Client: The target is a HEPN domain-containing protein, or possibly one domain of it: MGKELALAEIEIAEEKLEAFLDDRKAKRWANATVNLYFALEHAVKALLASVGIEPKSHEGVKIMFSMHFIKSGAVSPKIGRYLGNLYDRRTTAEYSPLRRSEFTEEEVKAYSEWVKEALLEILPLLNKNKVPADKIKYLIEKI

The starting minibinder is: MTLKELAKYVKKDNPDITKEQLIKFLRWIRNGEYDKVEDFLQKFNVSSSLFFDIYEYAMDKFL

Here is the predicted structure of the unmutated complex.
Amino acid sequence: MGKELALAEIEIAEEKLEAFLDDRKAKRWANATVNLYFALEHAVKALLASVGIEPKSHEGVKIMFSMHFIKSGAVSPKIGRYLGNLYDRRTTAEYSPLRRSEFTEEEVKAYSEWVKEALLEILPLLNKNKVPADKIKYLIEKI
Amino acid sequence: MTLKELAKYVKKDNPDITKEQLIKFLRWIRNGEYDKVEDFLQKFNVSSSLFFDIYEYAMDKFL
């Protein structure tokens, strides 16, 4: 049951990474940021689902990710900081339309590197929990 | 980073969070009182980046 949800979350993460590649090509830096954030959020949700956890809220995702993977040392604390910083920046992209032109290629490049680092730590954990994410492994090389 | 420094850092974006409230929040994090942690984040509209900074302090420094 959790495996089904985890695989569904992975599929969404894959779609967001592909959307990011399109955004980068089109130089849509605000959209690129939004899609990078959602790629990471859905990967985190997949990881939580793989161990039977389905948070009901954004705060629940942060708290449960921290408790189960950061506190235990399974995931580096910097991954939490990436998730939090991307969430805050995504909020600007979605709720501050006059600020969308402030998003830059340079910051998006940094965000893509953060997401790559995070996925490299998350993918082995998903594999250990028998949730295959082979397409994400391929997409990491492109972002 | 000391608790005094963390409290000053937190007040930059959340001037209505008192040091006493921050100490309670840190204890809730340490003790796994997740409903209270969630309620606090929503009540004060604590940013996601600030949450992870406080969380790291709670795990590394706060006893």

Consultant: All structures and outcomes here are computed, so better and worse reflect predictions, not measured affinities.

Client: The first design has Q42R, F51A, F52R and E56Q. Binder Gln42 grazes target Glu59, Phe51 rests on Lys62 and Ile63, and Glu56 pairs with Arg81. Phe52 nestles among target Lys62, Ile70, Gly80, Leu83 and Gly84.

Consultant: It scores below the start, with no reliable placement. Losing both aromatic rings and a salt bridge probably costs too much, though no mutation can be singled out.

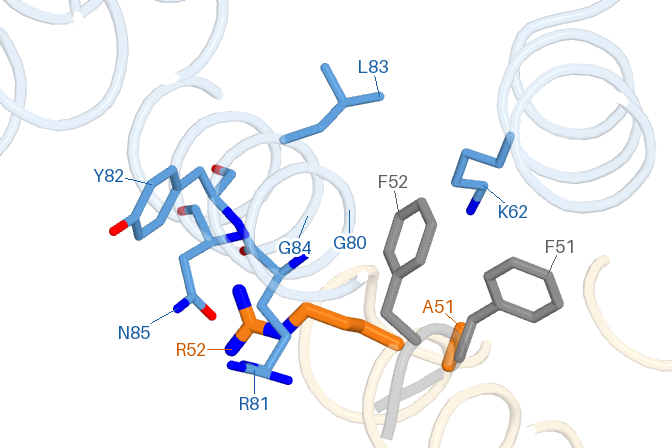
F52R and F51A, overlaid on the earlier pose near target Lys62 and Gly84, with old side chains gray, new ones orange and target residues blue. In every panel, a dashed line is a polar contact in that particular model; some don't hold up in repeat predictions, and the text doesn't count them.

Client: What about S49I with E56T? Binder Ser49 touches target Asn85 and hydrogen-bonds to Asp88, while Glu56 has that salt bridge.

Consultant: Binding is less likely, by the model, and the pose is uncertain. Isoleucine lacks serine's hydroxyl and threonine lacks glutamate's charge, so either loss could matter.

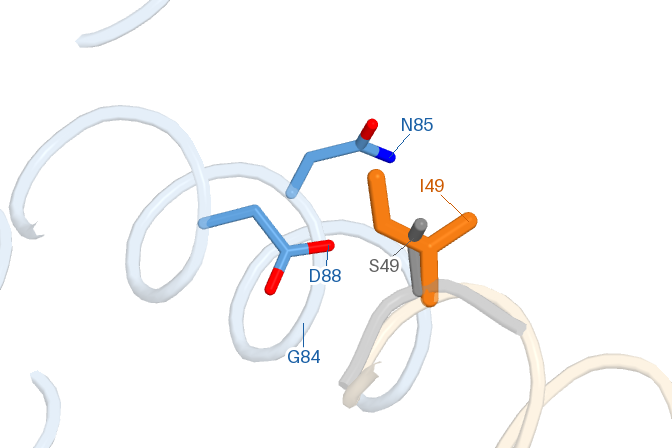
S49I beside target Asn85 and Asp88.

Client: And F52H with D53N? Binder Phe52 fills its pocket, and Asp53 brushes target Arg81.

Consultant: This scores below the start and finds no convincing pose. Histidine keeps a ring, but may be too polar for the patch around target Ile70 and Leu83.

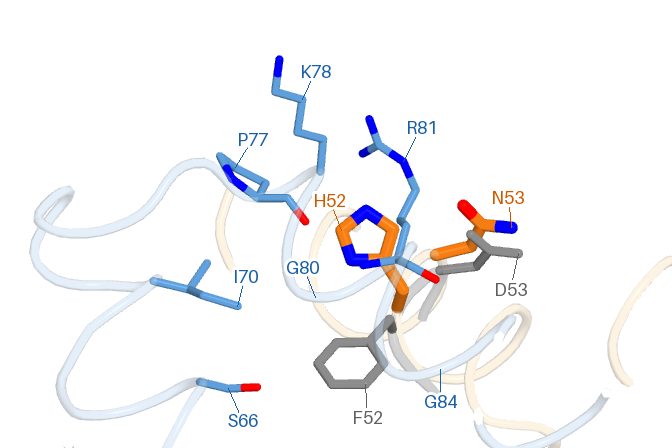
F52H and D53N, overlaid on the earlier pose near target Ile70 and Arg81.

Client: Take S47D, S49K, F52T and Y55L. Binder Ser47 skims target Asp88, Ser49 bonds to it, Phe52 occupies the pocket, and Tyr55 leans on Ser66 and hydrogen-bonds to its backbone.

Consultant: By the model, it is less likely to bind, with no dependable complex. Shrinking both aromatics probably leaves gaps, and binder Asp47 might repel target Asp88.

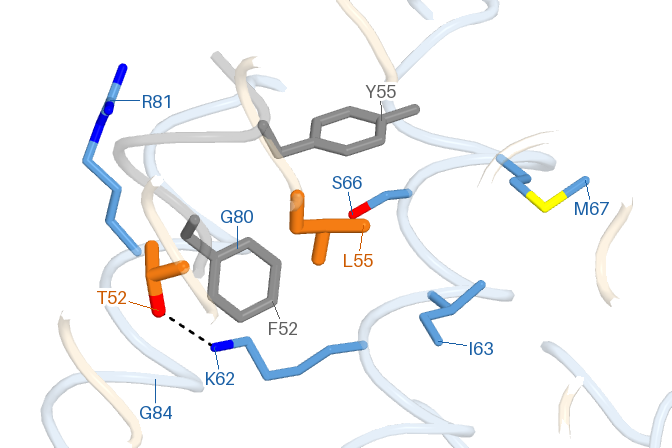
F52T and Y55L near target Ser66, Gly80 and Gly84.

Client: How do R30P and F52L fare? Binder Arg30 just reaches target Lys71, and Phe52 lies against Gly80 and Gly84.

Consultant: They score below the start, without a clear pose. Leucine may cover the glycines less well than a flat ring, but proline could also disrupt the binder's second helix.

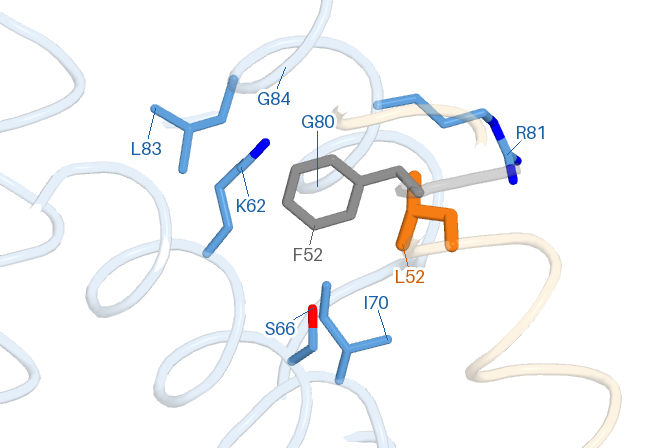
F52L among target Ile70, Gly80, Leu83 and Gly84.

Client: What of R30K with Y34P? Binder Arg30 has that faint contact, and Tyr34 rests on target Ile63 and Met67.

Consultant: The design scores far above the start and becomes the incumbent. Binder Lys30 makes a backbone hydrogen bond with target Lys71, and Pro34 sits on Met64 and Met67. Proline is often tolerated early in a helix, as here, and its compact ring may suit the methionines. The mutations share the credit.

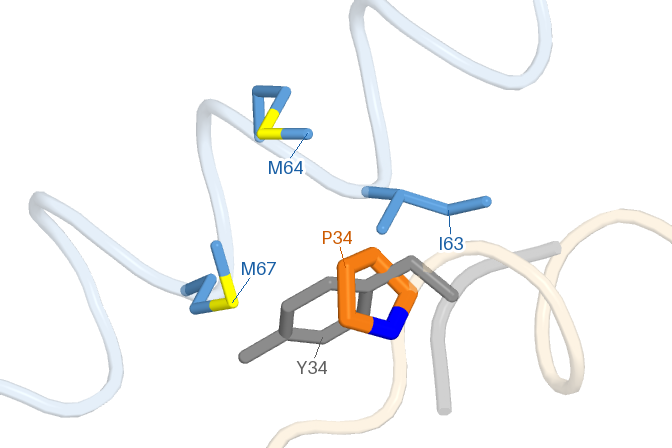
Y34P beside target Ile63, Met64 and Met67.

Client: Suppose we add S47K and Y55H. In the incumbent, loop residue Ser47 grazes target Lys62 and Asp88, and Tyr55 lies on Ser66.

Consultant: It scores about level, so the incumbent stays. Binder Lys47 meets target Asp88, and His55 touches Ser66 and Ile70. Both positions seem to allow some variation.

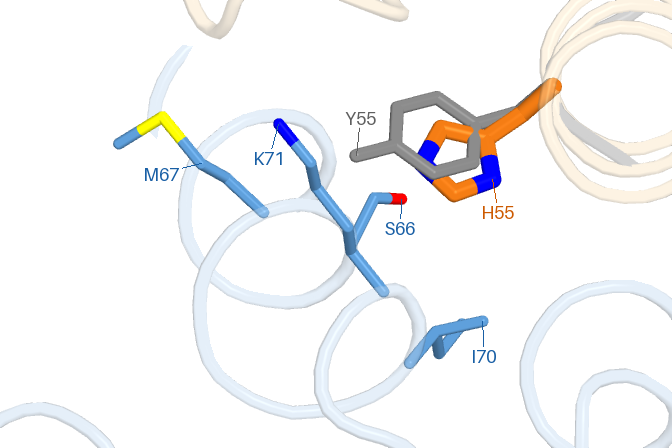
Y55H near target Ser66 and Ile70.

Client: Consider F51I, F52N, Y55W and M59W along the binder's fourth helix. Phe51 covers target Lys62, Ile63 and Ser66, Phe52 fills the pocket, Tyr55 touches Ser66, and Met59 meets Lys71.

Consultant: It is far less likely to bind, by the model, and has no trustworthy pose. Asparagine probably underfills the pocket, while the tryptophans may crowd the interface.

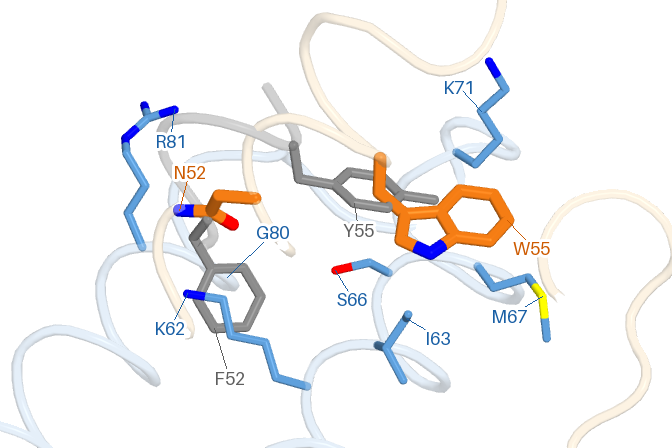
F52N and Y55W near target Ser66, Met67 and Gly80.

Client: And S48E with E56I? Binder Ser48 hydrogen-bonds to target His58 and Lys62, touches Gly84 and Tyr87, and has a backbone bond with Asp88. Glu56 touches Pro77 and pairs with Arg81.

Consultant: The pair scores below the incumbent. Binder Glu48 gains a salt bridge to target Lys62 but approaches the like-charged Glu59. Ile56 touches Pro77 and Arg81 without the charge pairing. Those costs may outweigh the gains, which include backbone bonds from binder Ile29 to target Lys71 and from Tyr55 to Met67.

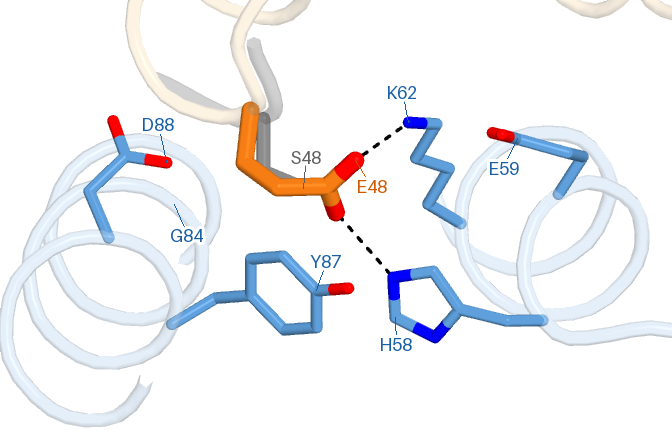
S48E among target His58, Glu59 and Lys62.

Client: What about S48T, F52L, Y55F and E56A? Binder Ser48 has its hydrogen bonds, Phe52 its pocket, Tyr55 its contact with target Ser66, and Glu56 its bridge to Arg81.

Consultant: That scores far below the incumbent, with no credible placement. Even fairly conservative swaps may add up, especially alongside a lost salt bridge.

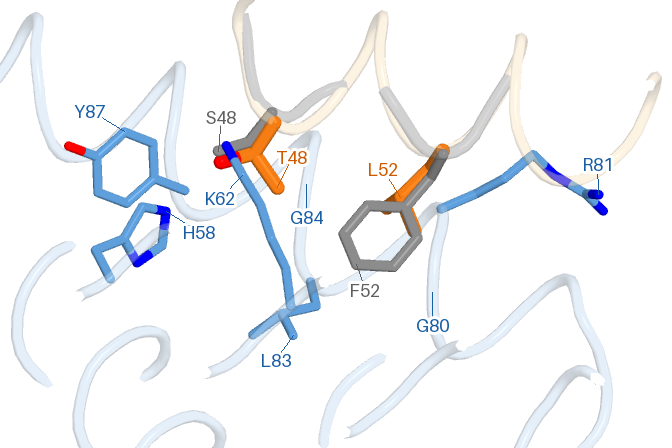
F52L and S48T, overlaid on the earlier pose near target His58, Lys62 and Gly84.

Client: Take Q42R, S48Q, F51N and Y55T. Binder Gln42 skims target Glu59, Ser48 bonds to His58 and Lys62, Phe51 covers Ile63, and Tyr55 meets Ser66.

Consultant: Binding becomes far less likely, by the model, and the pose is unresolved. Binder Phe52 remains, so it apparently cannot hold the interface alone when its neighbors change this much.

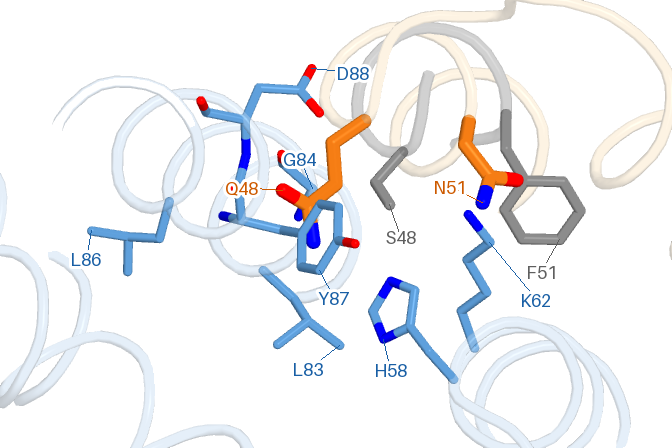
S48Q and F51N, overlaid on the earlier pose near target His58, Lys62 and Tyr87.

Client: How about P34R with L41A? Binder Pro34 sits on target Met64 and Met67, and Leu41 on Glu59 and Ile63.

Consultant: Together they score far below the incumbent, lacking a reliable pose. A charge beside the methionines and a shortened leucine plausibly erode the third helix's nonpolar contact.

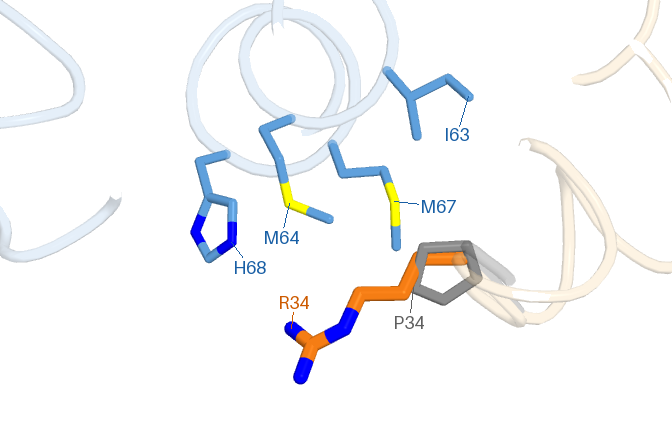
P34R near target Met64 and Met67.

Client: And S47T with M59F? Binder Ser47 brushes target Lys62 and Asp88, and Met59 rests on Lys71.

Consultant: This design is less likely to bind, by the model. Binder Thr47 and Phe59 keep the same partners, so the contacts do not explain the drop.

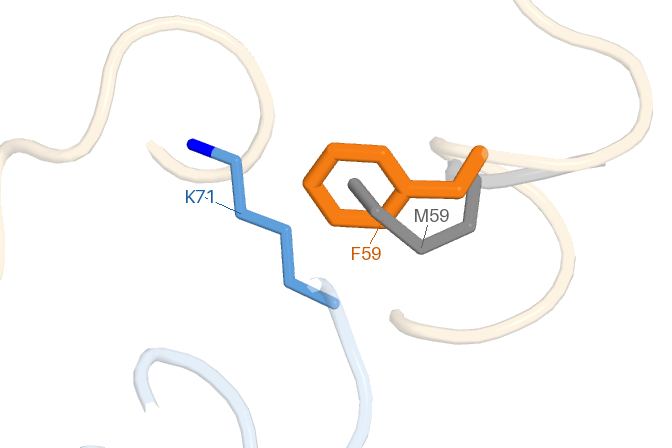
M59F beside target Lys71.

Client: Consider G32L, V37I, F51L and E56R. Binder Gly32 grazes target Met67 and Lys71, Val37 and Phe51 both touch Ile63, and Glu56 pairs with Arg81.

Consultant: It falls far below the incumbent's score, with no settled pose. Binder Arg56 would face a like charge at target Arg81, and replacing the glycine may strain its loop.

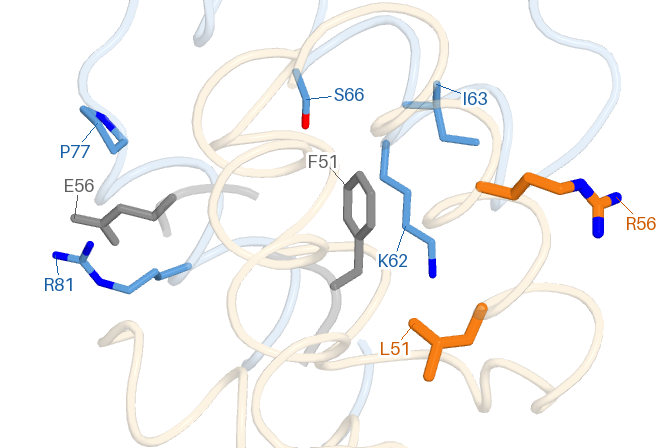
F51L and E56R, overlaid on the earlier pose near target Ile63 and Arg81.

Client: What of E38S with F52W? Binder Glu38 hydrogen-bonds to target Ser57 and touches Glu59 and Ile63, while Phe52 fills the pocket.

Consultant: By the model, it is far less likely to bind, and its placement is uncertain. Tryptophan may be too bulky, and serine too short to reach target Ser57.

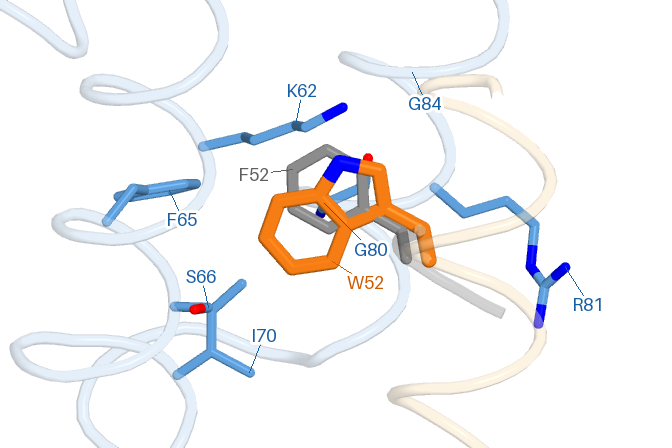
F52W among target Lys62, Ile70 and Gly84.

Client: And D35E, D39A, F51Y and M59I? Binder Asp35 and Asp39 make no lasting target contact. Phe51 covers target Lys62, Ile63 and Ser66, and Met59 meets Lys71.

Consultant: This scores above the incumbent and replaces it. Binder Tyr51 keeps the ring's contacts and adds a hydrogen bond to target Ser66, a plausible but unisolated contribution. Ile59 only skims target Ile70, Lys71 and Pro77, while Tyr55 now also rests on Ile70 and Lys71. Binder Glu35 and Ala39 still lack stable contacts.

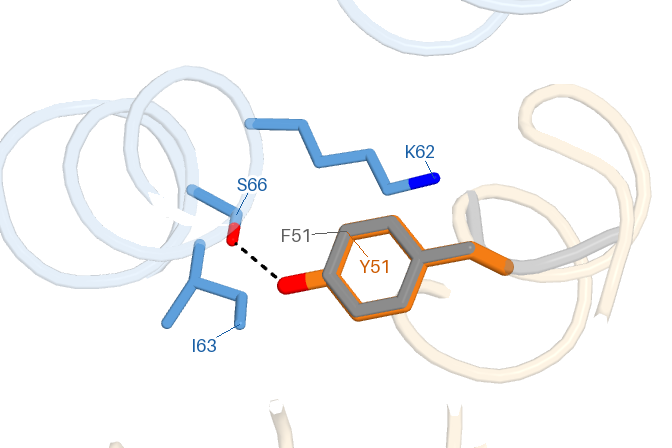
F51Y beside target Lys62, Ile63 and Ser66.

Client: Which design is best overall?

Consultant: That one, carrying R30K, Y34P, D35E, D39A, F51Y and M59I. It scores far above the start, with a confidently predicted interface: MTLKELAKYVKKDNPDITKEQLIKFLRWIKNGEPEKVEAFLQKFNVSSSLYFDIYEYAIDKFL

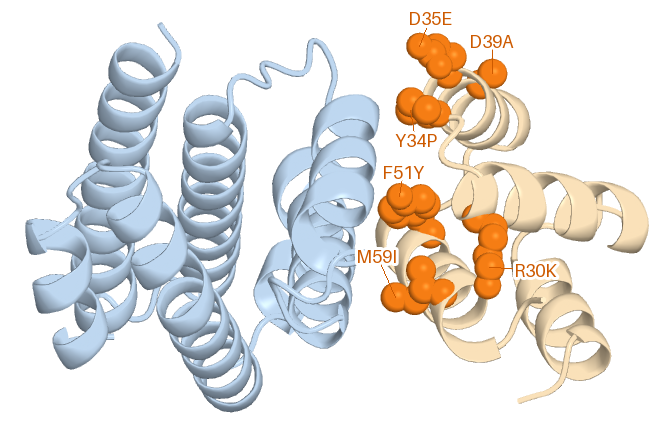
The final complex, with the target pale blue, the binder pale orange and changed side chains as orange spheres.

Client: So what does this target want?

Consultant: The predictions favor aromatics on the binder's fourth helix: Phe52 between target Ile70, Leu83 and the glycines, with Tyr51 and Tyr55 hydrogen-bonding to Ser66. Polar contacts flank them, with small Ser48 and Ser49 near target Asp88, and acidic Glu56 opposite Arg81.

On the third helix, they favor compact Pro34 against the target's methionines, nonpolar Val37 and Leu41 on Ile63, and Glu38 reaching Ser57. Just before it, binder Lys30 makes a backbone bond with target Lys71.

They disfavor replacing binder Phe52, removing the ring at 51, losing the acid at 56 or enlarging Ser48. Every such design scores lower, but each carries other mutations too, so these preferences remain inferences.